# Tuning a minibinder against an L7ae-like ribosomal protein

The target is the 50S ribosomal protein L7ae-like protein from Eubacteriales, or possibly one domain of it.

Target sequence: MSSDIPLPAVYVAGLNQSKKLIKGGSARKAFAATDAEEKLVSVLKDLCSDAEIELDCTKTMEELGKLCEIDVGCAVCVVLK

Starting binder sequence: SEQEAEIRQLIELIREYIEDDSASALGDENFSEEDKRELASLAEEAKRADDLESARKILIRFNRIIVRNADDDAAAAQEEQQ

This is the structural model for those sequences.
């Protein structure tokens, strides 16, 4: 059952920044771009598995940049809890 | 209310993140002096943010600078420019 007015999703962009937030327990969900390096995606898969959060790998760098509202492509981002 | 508590926690998380990451960026040679000054200014703005919309807008400006300057994200951004 949804709330009447959902809180906006709050995104943090960047690989190092996302890794810190995932490890710290502050990320609710992570995103890795389909056109990012496989090593990057593999690292995030391991981190998200350990933190028991979802990792979305369905969006391109361009799409993630738009999601985060930053006007540039973005390889990794997370949604804050 | 519960939603008000969630909002305060989220604002606090944003402030904490910006403060921690701006300090890390100030020692990073990949950032120009202009960008370092802007990151520091955003960290100060974040300390004064009392509502979620204000904190969120500061974070978007912060994210843009971080992505533009990160090696992993900078390579992607440069490709988009070409």
């Amino acid at each position: 059952m949804s709330s009447d007015i959902p809180l906006p999703a709050v995104y943090v962009a960047g690989l190092n920044q996302s890794k810190k937030l995932i490890k710290g327990g502050s990320a609710r969900k992570a995103f890795a771009a389909t056109d990012a390096e496989e090593k990057l995606v593999s690292v995030l898969k391991d981190l998200c598995s350990d933190a028991e959060i979802e990792l979305d790998c369905t969006k391109t760098m361009e799409e993630l940049g738009k999601l985060c509202e930053i006007d540039v492509g973005c390889a990794v981002c997370v949604v804050l809890k | 209310s519960e939603q008000e508590a969630e909002i305060r926690q989220l604002i606090e998380l944003i402030r904490e993140y910006i403060e921690d990451d701006s300090a890390s960026a100030l020692g990073d040679e990949n950032f120009s002096e202009e960008d370092k000054r802007e990151l520091a200014s955003l960290a100060e703005e974040a300390k004064r943010a009392d509502d979620l919309e204000s904190a969120r807008k500061i974070l978007i400006r912060f994210n843009r600078i971080i992505v533009r300057n990160a090696d992993d994200d900078a390579a992607a951004a440069q490709e988009e420019q070409q």

All structures described here, and every gain, loss or tie in binding, are computed estimates rather than measurements.

## 1. D72→I and E80→P

Changing the binder at D72→I and E80→P leaves predicted affinity about level with the starting design, which remains the reference. Binder D72, in the loop after helix 3, rests against target L15 and hydrogen-bonds to its backbone. Isoleucine's side chain cannot form that bond and finds no lasting partner, while binder position 80, in helix 4, has none before or after. The contacts do not explain why the loss is tolerated.

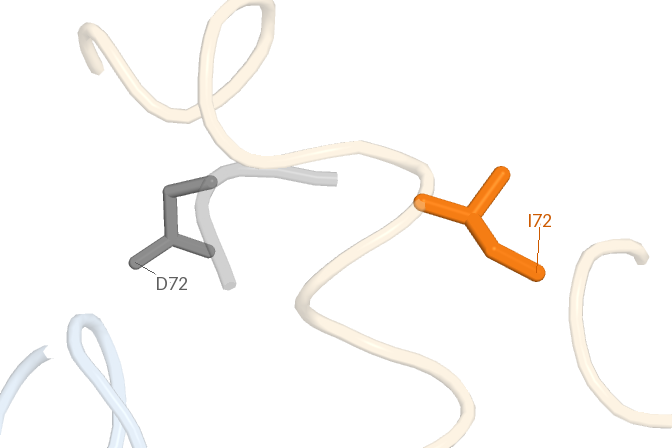
D72→I, with the old binder overlaid on the new pose, the old side chain gray and the new one orange; target residues, blue in close-ups, are too distant to appear here. Throughout, dashed lines are the polar contacts of just the one model drawn; the text goes by what most predictions agree on, which may be fewer bonds.

## 2. D21→E

Predicted affinity rises with D21→E. In helix 1, the binder's aspartate lies against target Q17 and hydrogen-bonds to it. Glutamate keeps both interactions and adds a salt bridge to target K20, probably because its extra methylene carries the negative charge within reach of the lysine. This variant becomes the reference.

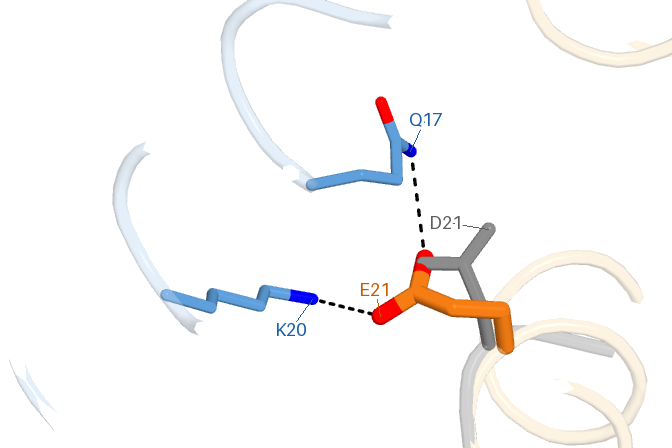
D21→E, shown with target Q17 and K20.

## 3. E80→K

E80→K has little effect on predicted binding, so the reference stays. The binder's glutamate in helix 4 only grazes target E37. Reversing the charge could in principle create an attraction, but the lysine settles on no target residue. Elsewhere, binder D73 loses a hydrogen bond it makes in the reference to the backbone of target L15.

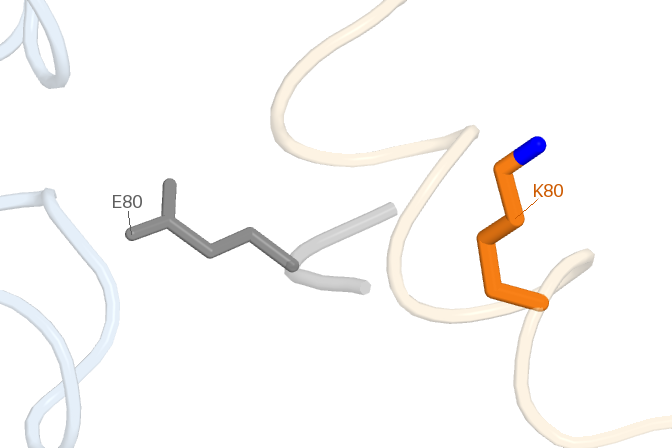
E80→K, with the old binder overlaid on the new pose and no target residue near enough to draw.

## 4. R68→I and A70→E

Together, R68→I and A70→E are predicted to boost binding. Neither original residue has a stable contact with the target. Now binder I68, in helix 3, makes a hydrophobic contact with target V72, and binder E70, in the following loop, sits against target G14 and hydrogen-bonds to the backbone of target L15. Binder D73 gives up its own bond to that backbone.

Either new residue could account for the gain, and their effects cannot be separated. Both join E21 in the new reference.

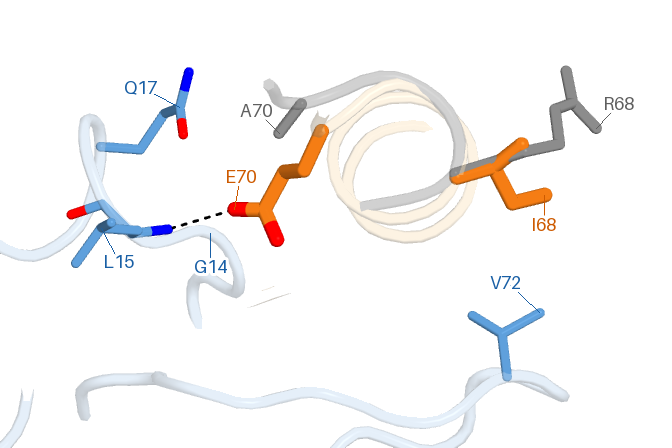
R68→I and A70→E, shown with target G14, L15, Q17 and V72.

## 5. L59→Y

With L59→Y, predicted affinity falls sharply, and the change is dropped. The binder's leucine in helix 3 meets V12 on a target strand. Tyrosine instead contacts target V10 and Y11, hydrogen-bonding to the latter's backbone.

Meanwhile, binder Y17 loses target L21, binder R56 loses target V10, and binder N63 loses its bond to the backbone of target A13. The ring seems too bulky for this site: a new hydrogen bond is poor compensation for unsettling the neighbors.

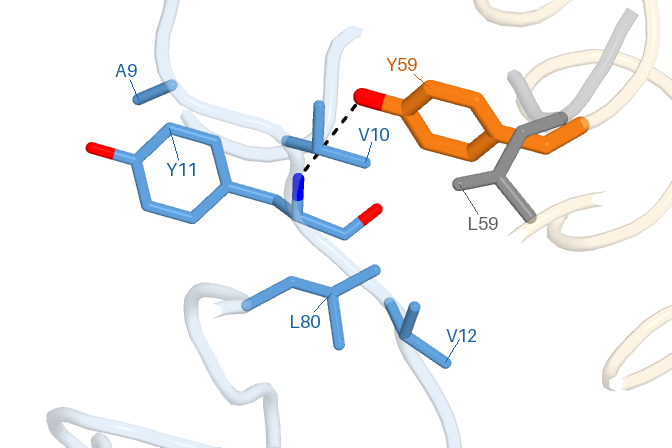
L59→Y, shown with target A9, V10, Y11, V12 and L80.

## 6. I7→E and E21→M

The variant carrying I7→E and E21→M is expected to be a weaker binder, so neither change is kept. In helix 1, binder E7 still touches target L7, but places a charge against a hydrophobic side chain. Binder M21 stays against target Q17 while forfeiting the hydrogen bond to it and the salt bridge to target K20. Losing those polar interactions is a plausible cause, though either change may contribute.

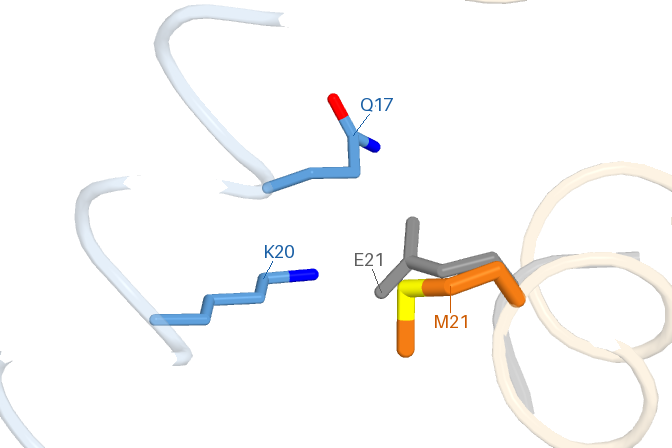
E21→M, shown with target Q17 and K20.

## 7. E6→R

Predicted affinity holds roughly steady with E6→R, and the reference is retained. The binder's glutamate in helix 1 just brushes target L7, whereas the long arginine side chain lies against it. Binder Q3, however, loses its hydrogen bond to the backbone of target I5, so gain and loss may cancel.

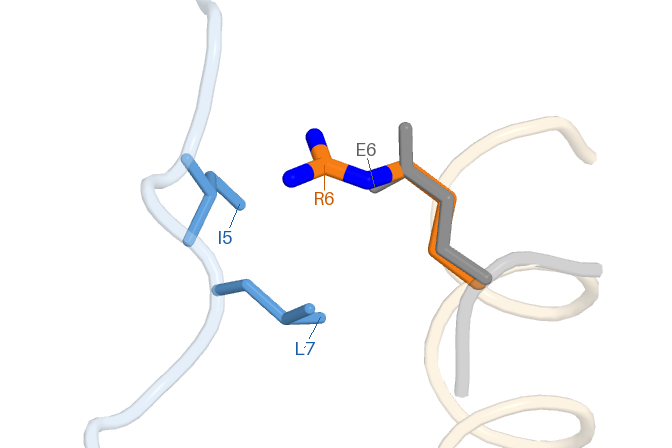
E6→R, shown with target I5 and L7.

## 8. E6→R and I7→A

Combining E6→R with I7→A also leaves predicted affinity about the same, and the pair is not adopted. Here binder R6 only skims target L7, which the small binder A7 still reaches. Binder Q3 loses contact with that leucine, while binder R56 picks up target P8. At least in this combination, position 7 does not appear to need isoleucine's bulk.

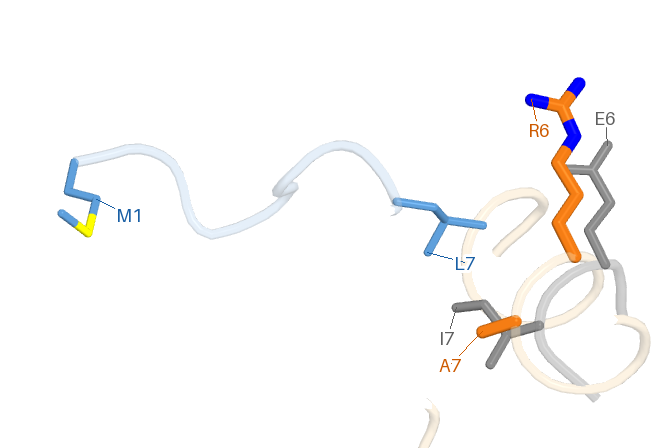
E6→R and I7→A, shown with target M1 and L7.

## 9. I14→R

I14→R is predicted to diminish binding greatly and is set aside. The binder's isoleucine in helix 1 covers V10 on a target strand. Arginine keeps that contact, but brings a long, charged group into hydrophobic surroundings, a likely source of the penalty.

Other contacts rearrange too. Binder Q3 lets go of target I5 and L7, binder L10 trades target L80 for target L7, and binder Y17 gains a hydrogen bond to target Q17.

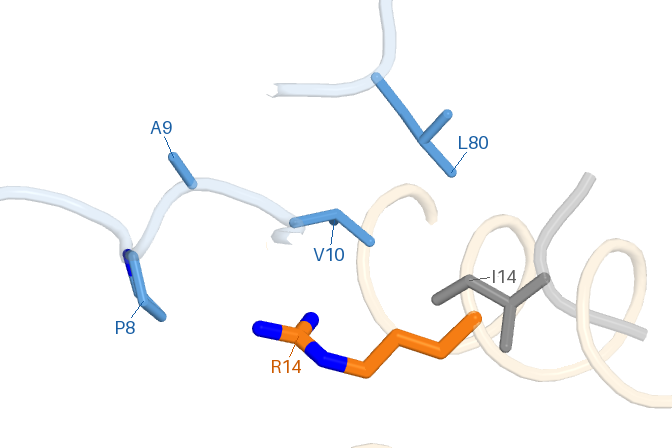
I14→R, shown with target P8, A9, V10 and L80.

## 10. I14→V and S32→G

Predicted binding hardly moves with I14→V and S32→G, so the reference stands. The shorter binder V14 only lightly touches target V10 and L80, and binder Q3 and I7 lose contact with target L7. Binder position 32, in a loop, engages nothing either way. Compared with the arginine result, this suggests that position 14 tolerates a slightly smaller hydrophobic residue much better than a large charged one.

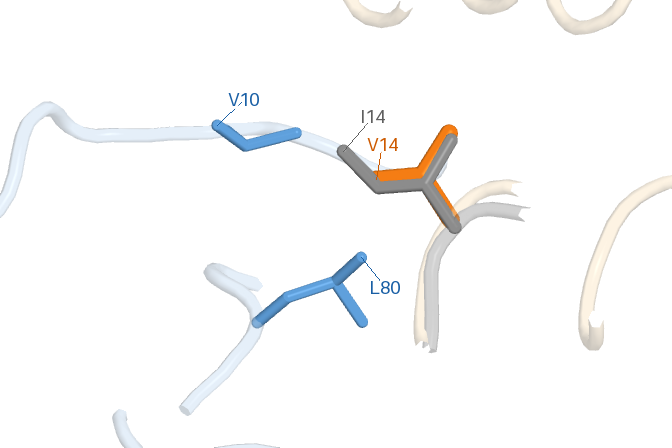
I14→V, shown with target V10 and L80.

## 11. I66→M

The I66→M variant is expected to bind about as well as the reference and does not replace it. At this helix 3 position, isoleucine and methionine both lean on target Q17. Swapping a branched hydrophobic side chain for a flexible one preserves the contact without adding another.

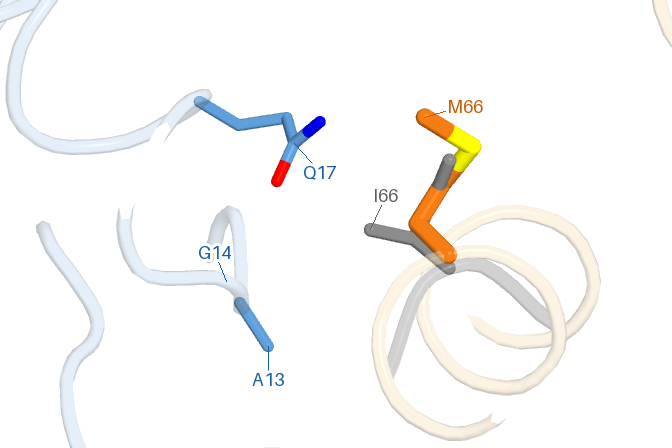
I66→M, shown with target A13, G14 and Q17.

## 12. L13→V and N63→K

Predicted affinity decreases steeply with L13→V and N63→K, and both are discarded. Binder N63, in helix 3, sits against target V12 and A13 and hydrogen-bonds to the backbone of target Y11 and A13. Lysine keeps the Y11 bond but otherwise turns to target C68, bonding to its backbone, and target I70. In helix 1, binder V13 retains target L80 but no longer reaches target S26.

The whole binder shifts. Its Q3 loses target I5 and L7 and its L10 loses target L80, although its E6 gains target L7 and its Y17 bonds to target Q17. Asparagine's amide can both donate and accept hydrogen bonds along a strand edge, whereas lysine's amine only donates. That may explain the drop, but the valine could share responsibility.

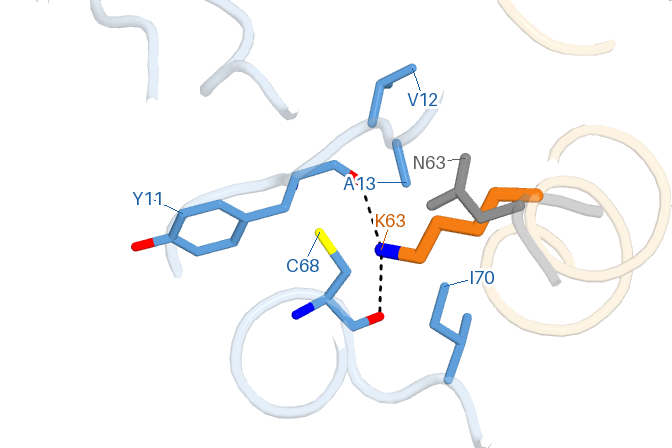
N63→K, shown with target Y11, V12, A13, C68 and I70.

## 13. L10→F

L10→F is predicted to diminish binding, so leucine stays. At this helix 1 position, the binder's leucine contacts target V10 and L80. Phenylalanine keeps both and also reaches target L7, but binder Q3 loses that same leucine and binder L13 loses target S26. The larger ring may gain its contact at the expense of the surrounding fit.

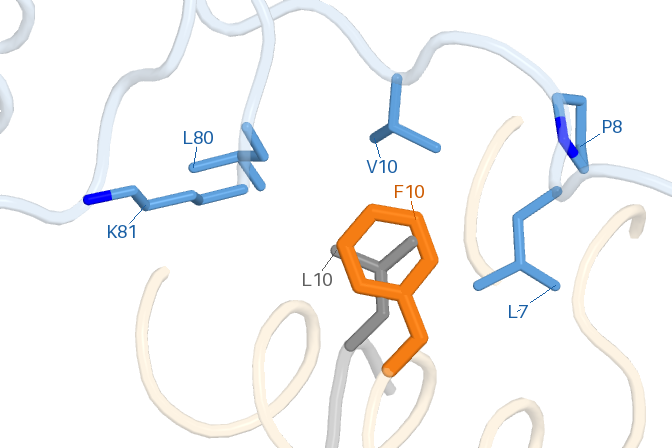
L10→F, shown with target L7, P8, V10, L80 and K81.

## 14. S24→E

With S24→E, predicted affinity is essentially unchanged, and the reference carries on. The binder's serine in helix 1 has no regular target partner, while glutamate forms a salt bridge with target K20. That lysine already pairs with binder E21 in the reference, which may be why another acid adds little.

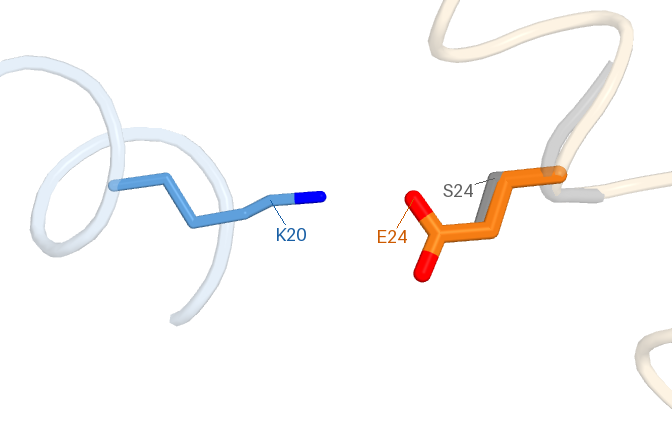
S24→E, shown with target K20.

## 15. Q3→Y

Q3→Y makes no appreciable difference to predicted affinity and is not carried forward. Near the start of helix 1, the binder's glutamine hydrogen-bonds to the backbone of target I5 and touches target L7. Tyrosine replaces these interactions by lying against target I5, and binder I7 gains target P8. This target loop seems to accept either arrangement.

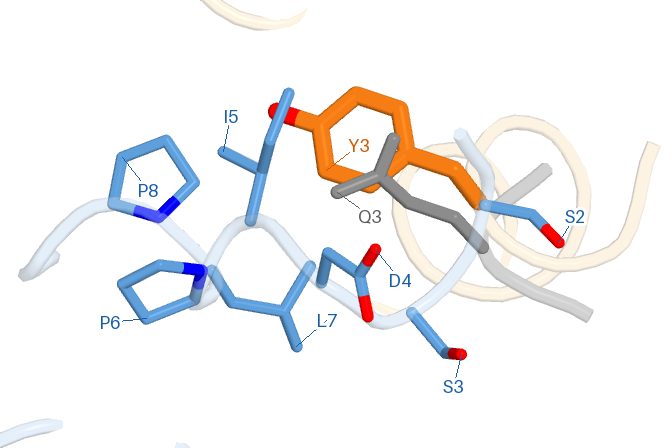
Q3→Y, shown with the target stretch from S2 to P8.

## 16. Q81→N

Predicted affinity stays level with Q81→N, leaving the reference in place. Neither amide side chain makes a persistent target contact from this end of binder helix 4, so shortening it has no evident bearing on the interface.

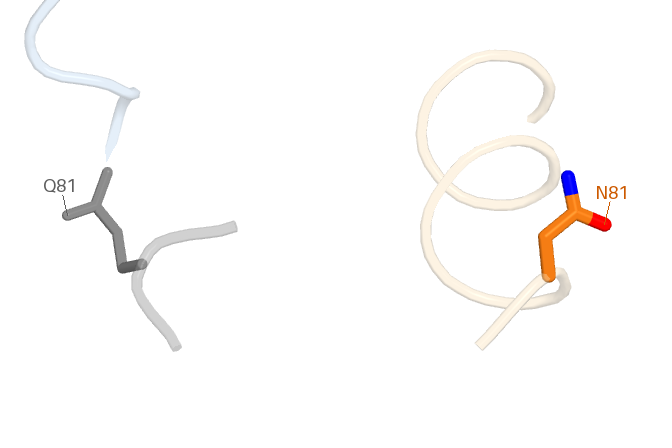
Q81→N, with the old binder overlaid on the new pose and no target residue within drawing range.

## 17. E21→R and L59→M

Predicted affinity falls when E21→R is paired with L59→M, and neither is retained. Binder R21 still touches and hydrogen-bonds to target Q17, but a positive side chain cannot form the salt bridge with target K20. Binder M59 keeps target V12 and adds target V10. The missing salt bridge fits the earlier results at position 21, though a cost from methionine cannot be excluded.

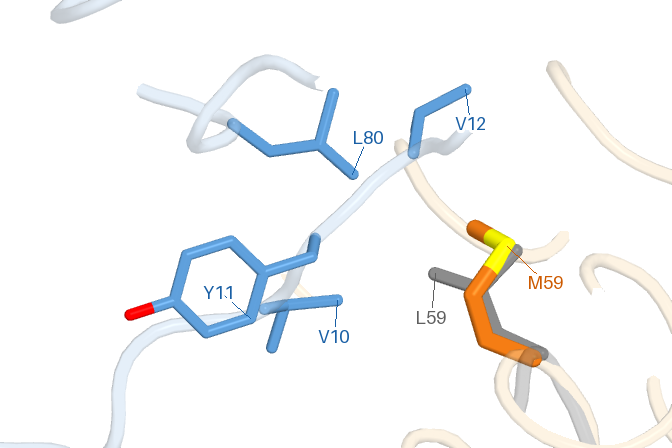
L59→M, shown with target V10, Y11, V12 and L80.

## 18. E6→R and A76→D

E6→R with A76→D is expected to bind much like the reference, which is kept. Binder R6 again makes fuller contact with target L7 than glutamate does, while binder position 76, in helix 4, has no steady partner as alanine or aspartate. As before, the arginine brings no clear predicted benefit.

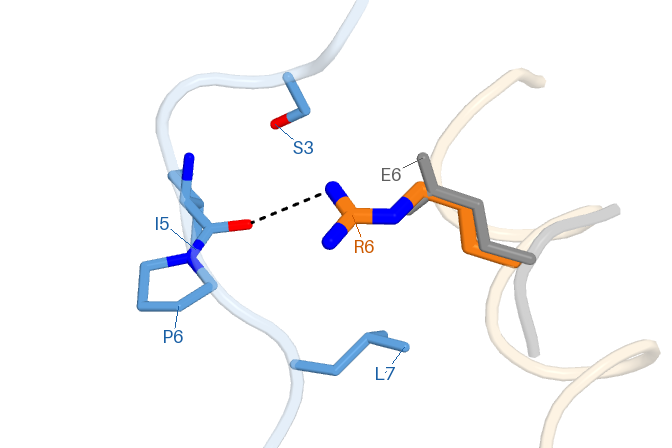
E6→R, shown with target S3, I5, P6 and L7.

## The resulting design

The best design is variant 4, which carries D21→E, R68→I and A70→E. Its interface is modelled with confidence, and its predicted affinity is far higher than that of the starting binder.

Final binder sequence: SEQEAEIRQLIELIREYIEDESASALGDENFSEEDKRELASLAEEAKRADDLESARKILIRFNRIIVINEDDDAAAAQEEQQ

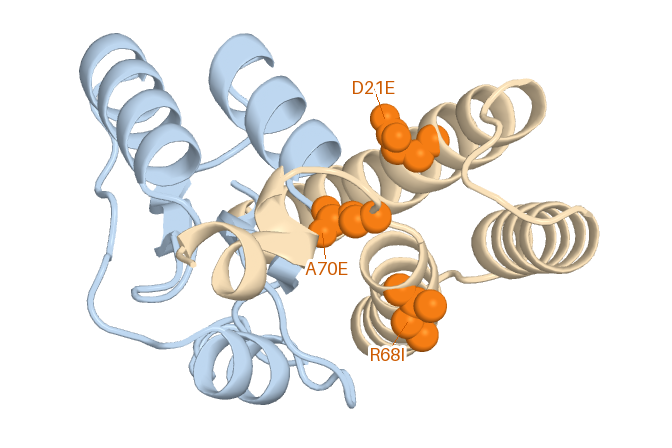
The whole final complex, with the target pale blue, the binder pale orange and the side chains that differ from the start as orange spheres.

## What this target wants from a binder

The predictions favor medium-sized aliphatic side chains over the hydrophobic patch formed by target V10, V12 and L80, supplied here by binder L10, L13, I14 and L59. Aromatic rings at binder positions 10 and 59 and arginine at 14 are best avoided, while valine at 14 appears tolerable. Next to this patch, the models support keeping binder N63 for its bonds to the backbone of target Y11 and A13, although it is only changed alongside L13.

At target Q17 and K20, the predictions favor an acid long enough to reach both, namely binder E21. Variants with methionine or arginine there, each with another change, are predicted to bind more weakly. The models also favor hydrophobic binder I68 against target V72 together with binder E70 at the backbone of target L15.

Binder Y17, I60 and V67 add packing, and binder R56 and R64 form salt bridges with target E69 and D71, but none is varied, so their importance is untested. Most changes near the start of helix 1 or in helix 4 leave predicted affinity level. Overall, the predictions favor adding contacts around the edge while preserving the fit of the hydrophobic center.